Tuning a minibinder against a bacterial DNA repair methyltransferase

An arginine stood out on this site, a long, positively charged side chain on a helix otherwise notable for small alanines and glycine. It belonged to our target, a bacterial methylated-DNA--protein-cysteine methyltransferase, and facing it was a helical minibinder of 86 residues. All the structures and binding effects here came from computation, with nothing measured at the bench.

The target sequence: MKTKLHQWKFHSVVGPIYLVVSEKGLRGAFWKKQDIPYANDLSEHPLLKKTIEELSEYLEGKRKTFSIELDLQGSAFQKSVWSALLKIPYGETCTYSDIARKIKNVKAVRAVGAANGKNPISIIIPCHRVIGSNGKLTGYAGGLKVKEKLLTLEKELL

The starting binder: MALSEEERRREAREVAAIYREVEREARRQVGDDPEVRDALEFMRSEAFGVLEEEDADRSQAEAVKADARRGLAEILEFYETVVKKQ

Modelled complex:
């Protein structure tokens, strides 16, 4: 009945990333420890191993897209927003209004902003690519310094 | 003209009061819907972010206060057209 979840602390150049997996896929990539048991050994979790490899390649500038199967949990609206985020190309940015138009709900800009901030899988779902209409970086769960580093990485390798 | 730190704090208190009213009205109309709650929290966080900037001015302070009421109307329409259809 209950989905078994395991987390792994991935030490990265942008700080610790807490990866959460289920038997269905990657459920989370968080900037803070979760109340979930740690996996004991990566060899028992091929998805964690693959996720770490792809994240490492991305942070080294060697990967622009991910091939990780996701186990998204959220409302239908949240999932529509996160799916639209996944379509933002590497090295590009857009606004909350752009996302609202992409999901064909132009009056949902504020709800889009909320869903963007609730993104459960940082980096792989690229919420860091959404910026404010004034060009300023808005809040980011990993902090504005992390968001800036990710955007800079993507611009320098275009 | 940039607001002083004291003026920014005073404006922040006014924004907080407006959001208490807006959140109360949202609860009255649609209850404790989590999508509406999350959208209002996002709006409030953005408004305080504007007022925390050292270069925040009177025009920006008035804009974030006016946006709170317009934002409520948009969020309630989002509730009617999106959330109720789920």
């Amino acid at each position: 009945m209950k989905t078994k979840l395991h987390q792994w602390k991935f030490h990265s150049v942008v700080g610790p990333i807490y990866l959460v997996v289920s038997e269905k896929g990657l459920r989370g990539a968080f900037w803070k420890k979760q109340d979930i048991p740690y996996a004991n050994d990566l060899s028992e979790h091929p998805l964690l191993k693959k996720t770490i490899e792809e994240l490492s390649e991305y942070l080294e500038g060697k990967r622009k897209t991910f091939s990780i199967e996701l186990d998204l949990q959220g409302s239908a609206f949240q999932k529509s927003v996160w799916s639209a985020l996944l379509k933002i190309p590497y090295g590009e940015t857009c606004t909350y209004s752009d996302i609202a138009r992409k999901i064909k709900n132009v009056k949902a800009v504020r709800a889009v902003g909320a869903a963007n901030g609730k993104n459960p899988i940082s980096i792989i779902i690229p919420c860091h690519r959404v910026i404010g209409s004034n060009g300023k970086l808005t809040g980011y769960a990993g902090g504005l310094k992390v968001k800036e580093k990710l955007l800079t990485l993507e611009k320098e390798l275009l | 003209m940039a607001l002083s730190e004291e003026e920014r704090r005073r404006e922040a208190r006014e924004v907080a009061a407006i959001y208490r009213e807006v959140e109360r009205e949202a609860r009255r109309q649609v209850g404790d819907d989590p999508e509406v709650r999350d959208a209002l929290e996002f709006m409030r966080s953005e408004a305080f972010g504007v007022l925390e900037e050292e270069d925040a001015d009177r025009s920006q302070a008035e804009a974030v206060k006016a946006d709170a009421r317009r934002g409520l109307a948009e969020i309630l329409e989002f509730y009617e057209t999106v959330v109720k259809k789920q």

That arginine was the target's R110, with A111, G113 and A114 just along the helix. Nearby on the target lay the lysines K107 and K118 and a stretch running from S75 to Q78. The binder met this surface with its second and third helices. Each variant was built on the best design so far, which I'll call the baseline, and compared with it.

We began with D38M and E46Q, both in the binder's second helix. D38 had rested against the target's K118, and E46 against its T138. For this variant, the interface was predicted to bind far worse. No reliable bound arrangement emerged, so there were no new contacts to inspect. Both mutations removed a negative charge facing a positively charged site, a plausible cost, though their shares could not be separated.

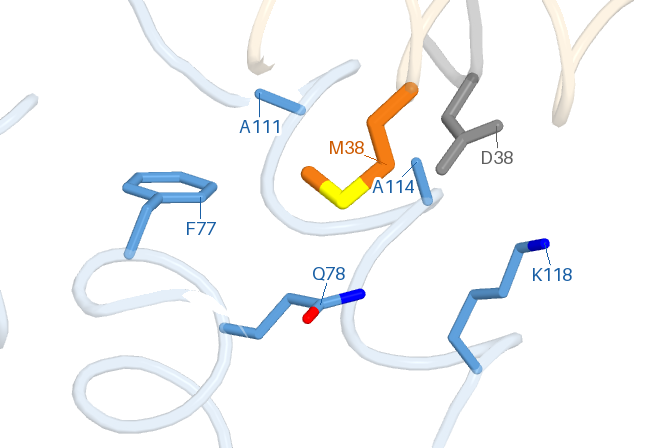
D38M near the target's Q78, A114 and K118, with the old side chain in gray, the new one in orange and target residues in blue. In every panel, a dashed line is a polar contact in that particular model; the text follows the consensus of the predictions, so the two can differ.

The next variant combined E46Y with E74P. E46 had touched the target's T138, while E74, in the third helix, had formed a salt bridge with its R110. What did the pair do to this binder? It lowered predicted affinity sharply, and the binder's placement became uncertain. Proline lacks the backbone hydrogen a helix needs, so it may have distorted the third helix, but the bulky tyrosine could also have contributed.

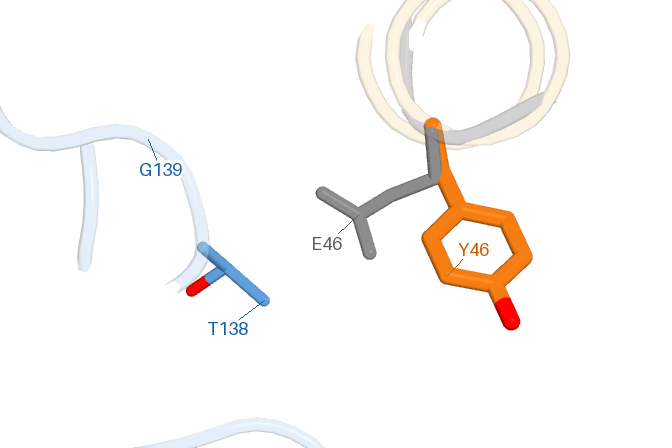
E46Y near the target's T138 and G139, with the variant laid onto the earlier design's pose.

Then came D38T and M43V, replacing second-helix residues that had leaned on the target's K118 and R110, respectively. Per the model, they probably lowered affinity, and again no dependable complex formed. Threonine and valine both branch close to the backbone, which helices tend to dislike, and the lost charge or shorter reach may have mattered too.

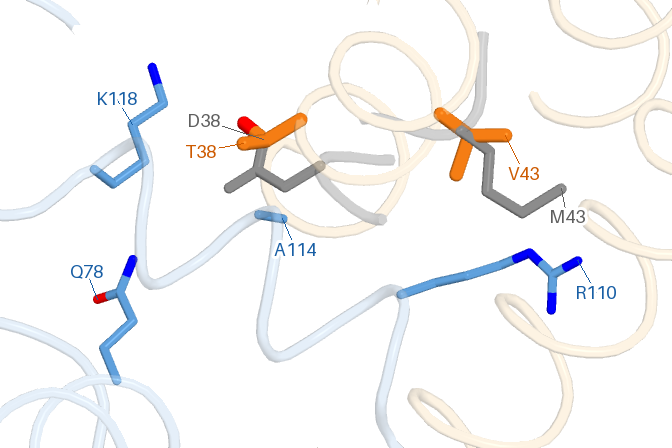
D38T and M43V with the target's Q78, R110, A114 and K118.

Another variant paired E5L with E74N. E5, in the first helix, had made no lasting contact with the target, whereas E74 had its salt bridge to the target's R110. Versus the baseline, this was probably the stronger binder, and it became the new baseline. L5 also stayed clear of the target, N74 only grazed R110, and the binder's I75 lost contact with that arginine. Meanwhile the binder's terminal Q86 gained hydrogen bonds to the backbone of the target's A76 and F77. A small shift in seating might explain the gain, but neither mutation could be credited alone.

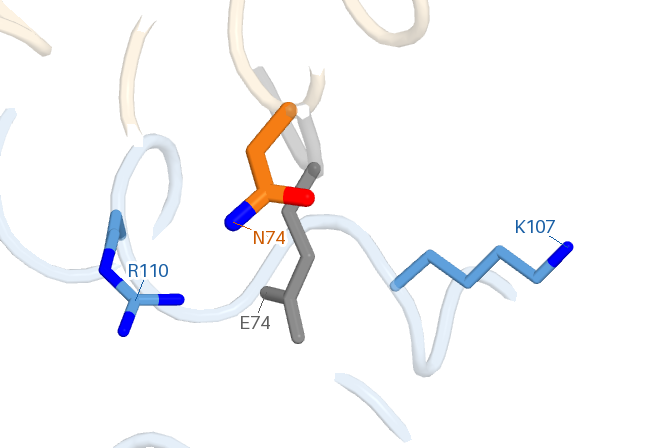
E74N beside the target's K107 and R110.

From there we turned to F78M and Q86N. The binder's F78, in the third helix, had packed against the target's F77 and A111, and Q86 had touched its A76 besides making those backbone hydrogen bonds. The computed verdict was detrimental. M78 kept A111 but lost F77, and N86 had no stable hold on the target, although a few contacts appeared elsewhere on the third helix. Methionine lacks the flat ring and asparagine is a carbon shorter than glutamine, so either may have loosened the grip around the target's F77.

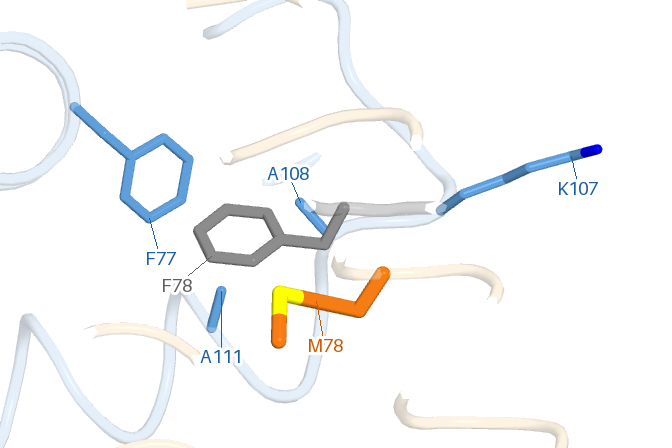
F78M with the target's F77, K107, A108 and A111.

A56V changed a binder loop residue that had no regular contact with the target. It went down as a predicted regression from the baseline. The valine made no steady contact either, so the interface offered no explanation.

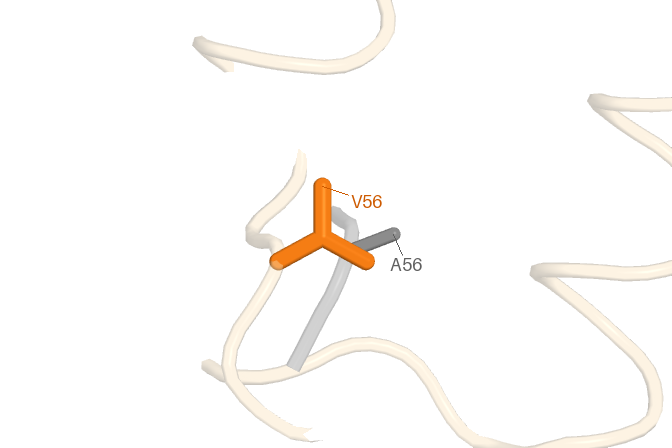
A56V, with no target residue close enough to be drawn.

A39L came next, in the second helix, where the alanine had only brushed the target's R110, A111 and A114. For this variant, the interface was predicted to bind far better, and the leucine was carried forward. L39 packed against R110 and A111. Around it, the binder's E46 gained a salt bridge to R110, its E35 reached the target's Q78, and its Q86 settled against the target's F77. This mutation came alone, so it earned the credit. Leucine probably filled space that alanine had left empty, pairing its nonpolar surface with A111 and the hydrocarbon stem of the arginine.

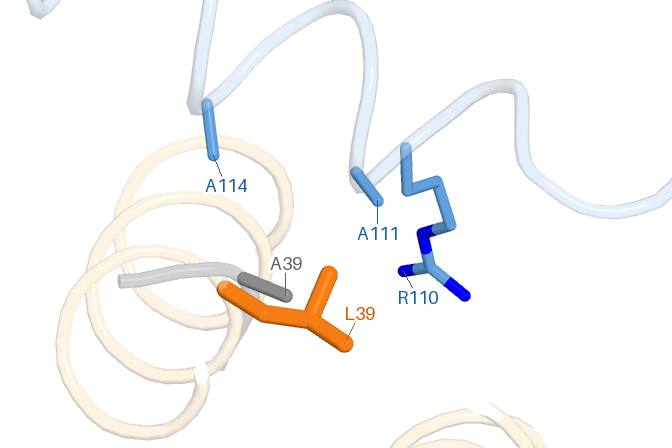
A39L facing the target's R110, A111 and A114.

G49S lay farther along the second helix, at a glycine with no persistent target contact. Its effect on this binder was to leave predicted affinity about unchanged, so the baseline stayed. The serine did not engage the target either, and the small addition was apparently tolerated.

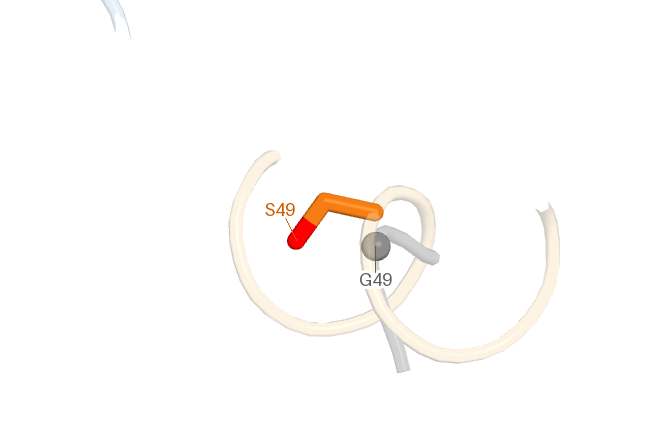
G49S, with no target residue near enough to show.

Next were E35D and M43I. In the second helix, E35 had hydrogen-bonded to the target's S75 and touched its Q78, while M43 had lain against its R110. Per the model, the pair probably made little difference to affinity, and it was not kept. D35 retained the S75 bond and touched F77 in place of Q78, and I43 still packed on R110. The binder's D38 and E41 gained polar contacts with the target's Q78 and K118, while its Q86 lost the bond to the target's A76. These conservative swaps seemed to trade contacts roughly evenly.

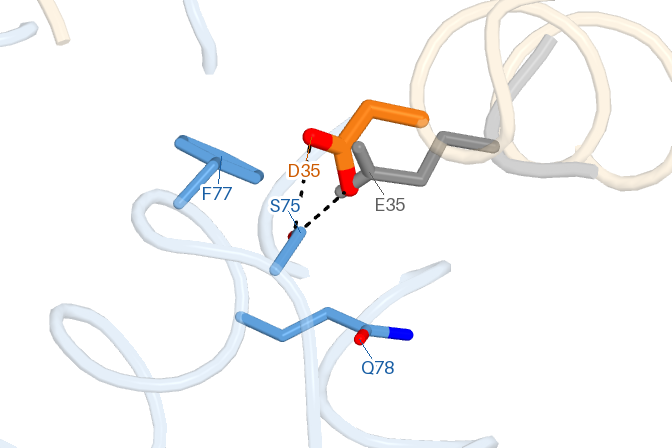
E35D with the target's S75, F77 and Q78.

We then had E35L with F42V. E35 had contacted the target's S75 and Q78, and F42, in the second helix, had spread across its Y96, R110, G113 and A114. Against the baseline, this variant was probably a much weaker binder. L35 gave up the hydrogen bond but packed on S75, F77 and Q78, whereas V42 reached only A114. Glycine and alanine leave a shallow surface that a broad ring can cover, so I suspected the loss of that ring, though this pairing could not prove it.

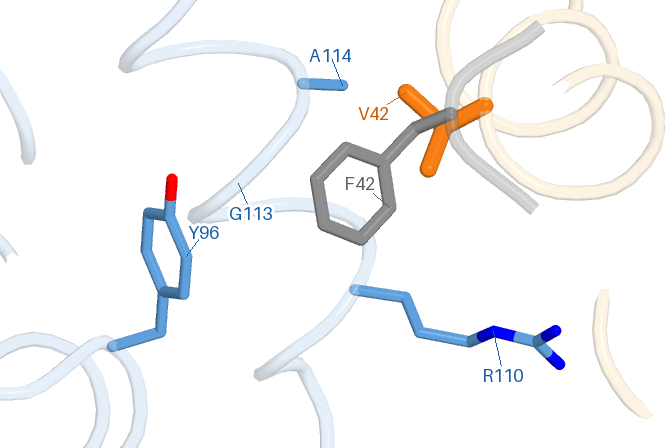
F42V over the target's Y96, R110, G113 and A114.

A17E and F78Y followed. A17, in the first helix, had sat apart from the target, and F78 had packed on the target's F77 and A111. The computed verdict was strongly detrimental. E17 stayed away from the target, and Y78 held only A111. The binder's E35, L39 and E77 also lost contacts with the target's Q78, A111 and K107, respectively. Like methionine before it, tyrosine failed to keep F77, suggesting a fit particular to phenylalanine, although the new charge at 17 might have disturbed the binder's own fold.

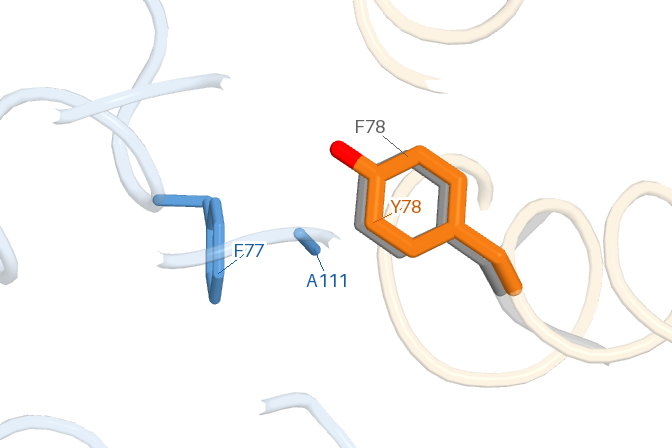
F78Y beside the target's F77 and A111.

F78V and V82T changed third-helix residues that had both touched the target's F77, with F78 also reaching A111. This variant registered as a large predicted regression from the baseline, with no trustworthy bound structure. Shrinking one side chain and making the other polar probably stripped away the nonpolar cover for the target's ring.

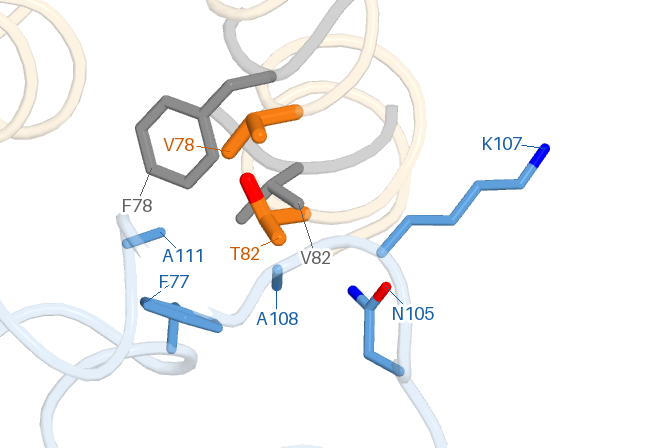
F78V and V82T with the target's F77, N105, K107, A108 and A111.

Q86Y altered the binder's tail. The glutamine had hydrogen-bonded to the target's S75 and to the backbone of A76 and F77, packing against the latter two as well. For this variant, binding was predicted to be far worse, and the complex could not be placed with confidence. Glutamine's flexible arm and amide tip probably suited that backbone in a way a rigid ring could not, which also fitted the shorter asparagine's loss of contact.

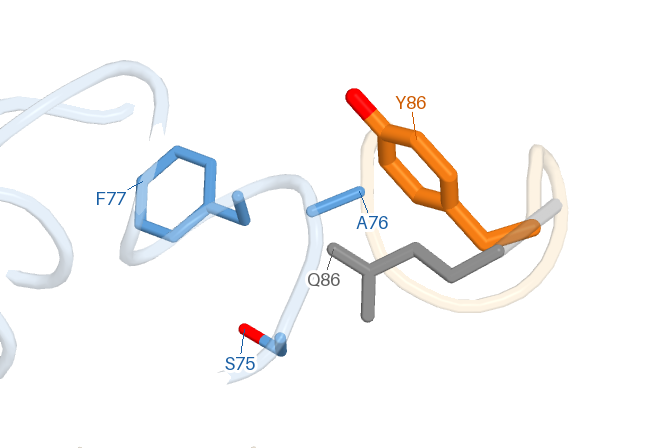
Q86Y near the target's S75, A76 and F77.

Then we came to L39R and F42L. L39 had packed on the target's R110 and A111, and F42 on its Y96, R110, G113 and A114. Together, the mutations cut predicted affinity steeply, leaving no convincing pose. Arginine would have put a positive charge beside R110, and leucine, like valine, offered less surface than the ring. Either could have been responsible.

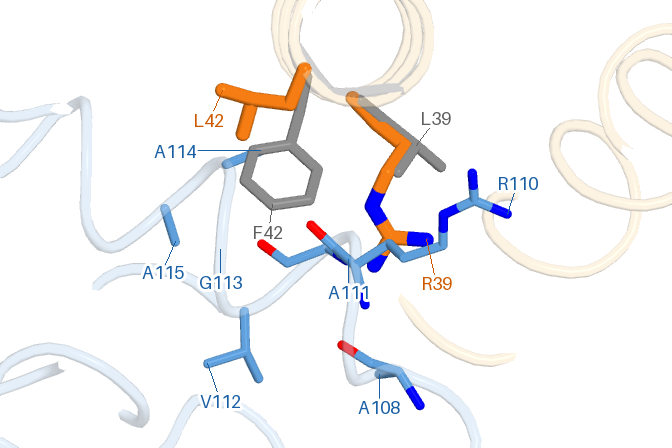
L39R and F42L along the target's R110, A111, G113 and A114, with the variant laid onto the earlier design's pose.

E35D appeared again, now with L39Y. E35 had engaged the target's S75 and Q78, and L39 its R110 and A111. Per the model, this combination probably lowered affinity a great deal. D35 behaved as before and Y39 still touched R110 and A111, but the binder's F42 lost the target's Y96. Since E35D had been tolerated alongside M43I, tyrosine was the likelier cause. Perhaps it was too bulky or polar for a space that leucine fitted, though the contacts alone did not explain so large a drop.

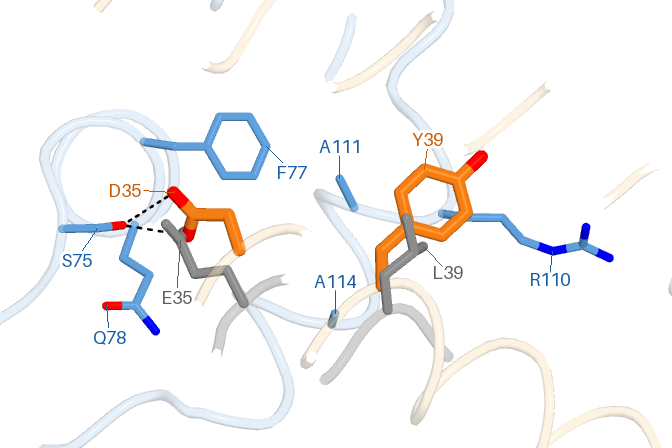
E35D and L39Y with the target's S75, F77, Q78, R110, A111 and A114.

E35L also returned, paired with N74E. E35 had bonded to the target's S75 and touched its Q78, while N74 had scarcely reached its R110. Versus the baseline, this was probably the stronger binder, and both mutations were kept. L35 packed on S75, F77 and Q78, E74 restored the salt bridge to R110, and the binder's E41 gained one to the target's K118. Nonpolar packing and charge pairing may both have helped, but an earlier gain had accompanied removing this same glutamate, so its own value stayed uncertain. The result also pointed to F42V as the problem in the earlier E35L variant.

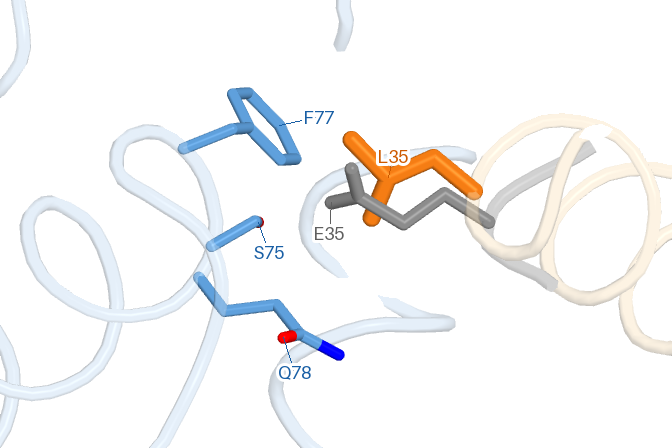
E35L against the target's S75, F77 and Q78.

That variant was the best overall, with a confidently modelled interface and far better predicted binding than the start. With position 74 back to glutamate, its net mutations were E5L, E35L and A39L.

The final binder: MALSLEERRREAREVAAIYREVEREARRQVGDDPLVRDLLEFMRSEAFGVLEEEDADRSQAEAVKADARRGLAEILEFYETVVKKQ

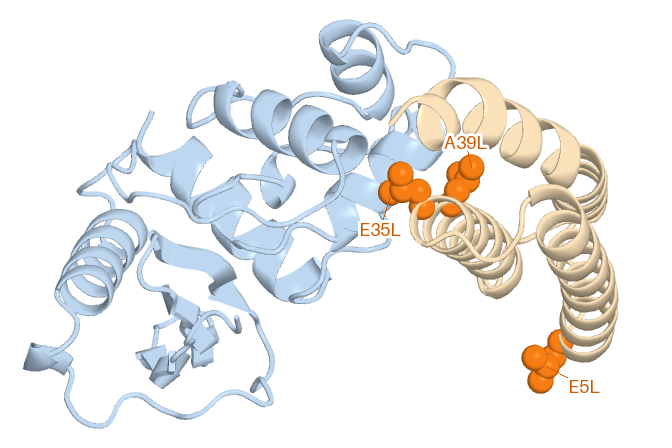
The whole final complex, with the target in pale blue, the binder in pale orange and side chains that differ from the start as orange spheres.

So what did this target want? The predictions favored a nonpolar center on the binder, with leucine at 39 against the target's R110 and A111, phenylalanine at 42 over its G113 and A114, and methionine or isoleucine at 43 beside its R110. Around the target's F77, they favored the binder's F78, V82 and Q86, the glutamine supplying backbone hydrogen bonding. Position 35 was more forgiving, accepting an acid or the leucine of the best design. Acidic binder residues rimmed that center, with E46, D67 and E74 pairing with the target's R110, D38 and E41 with its K118, and E77 with its K107.

The predictions disfavored tyrosine at the binder's position 86 and valine at 56. On the less certain evidence of paired mutations, they also argued against tyrosine or arginine at 39, smaller side chains at 42, replacing F78, removing the acids at 38 and 46, and putting proline in the third helix.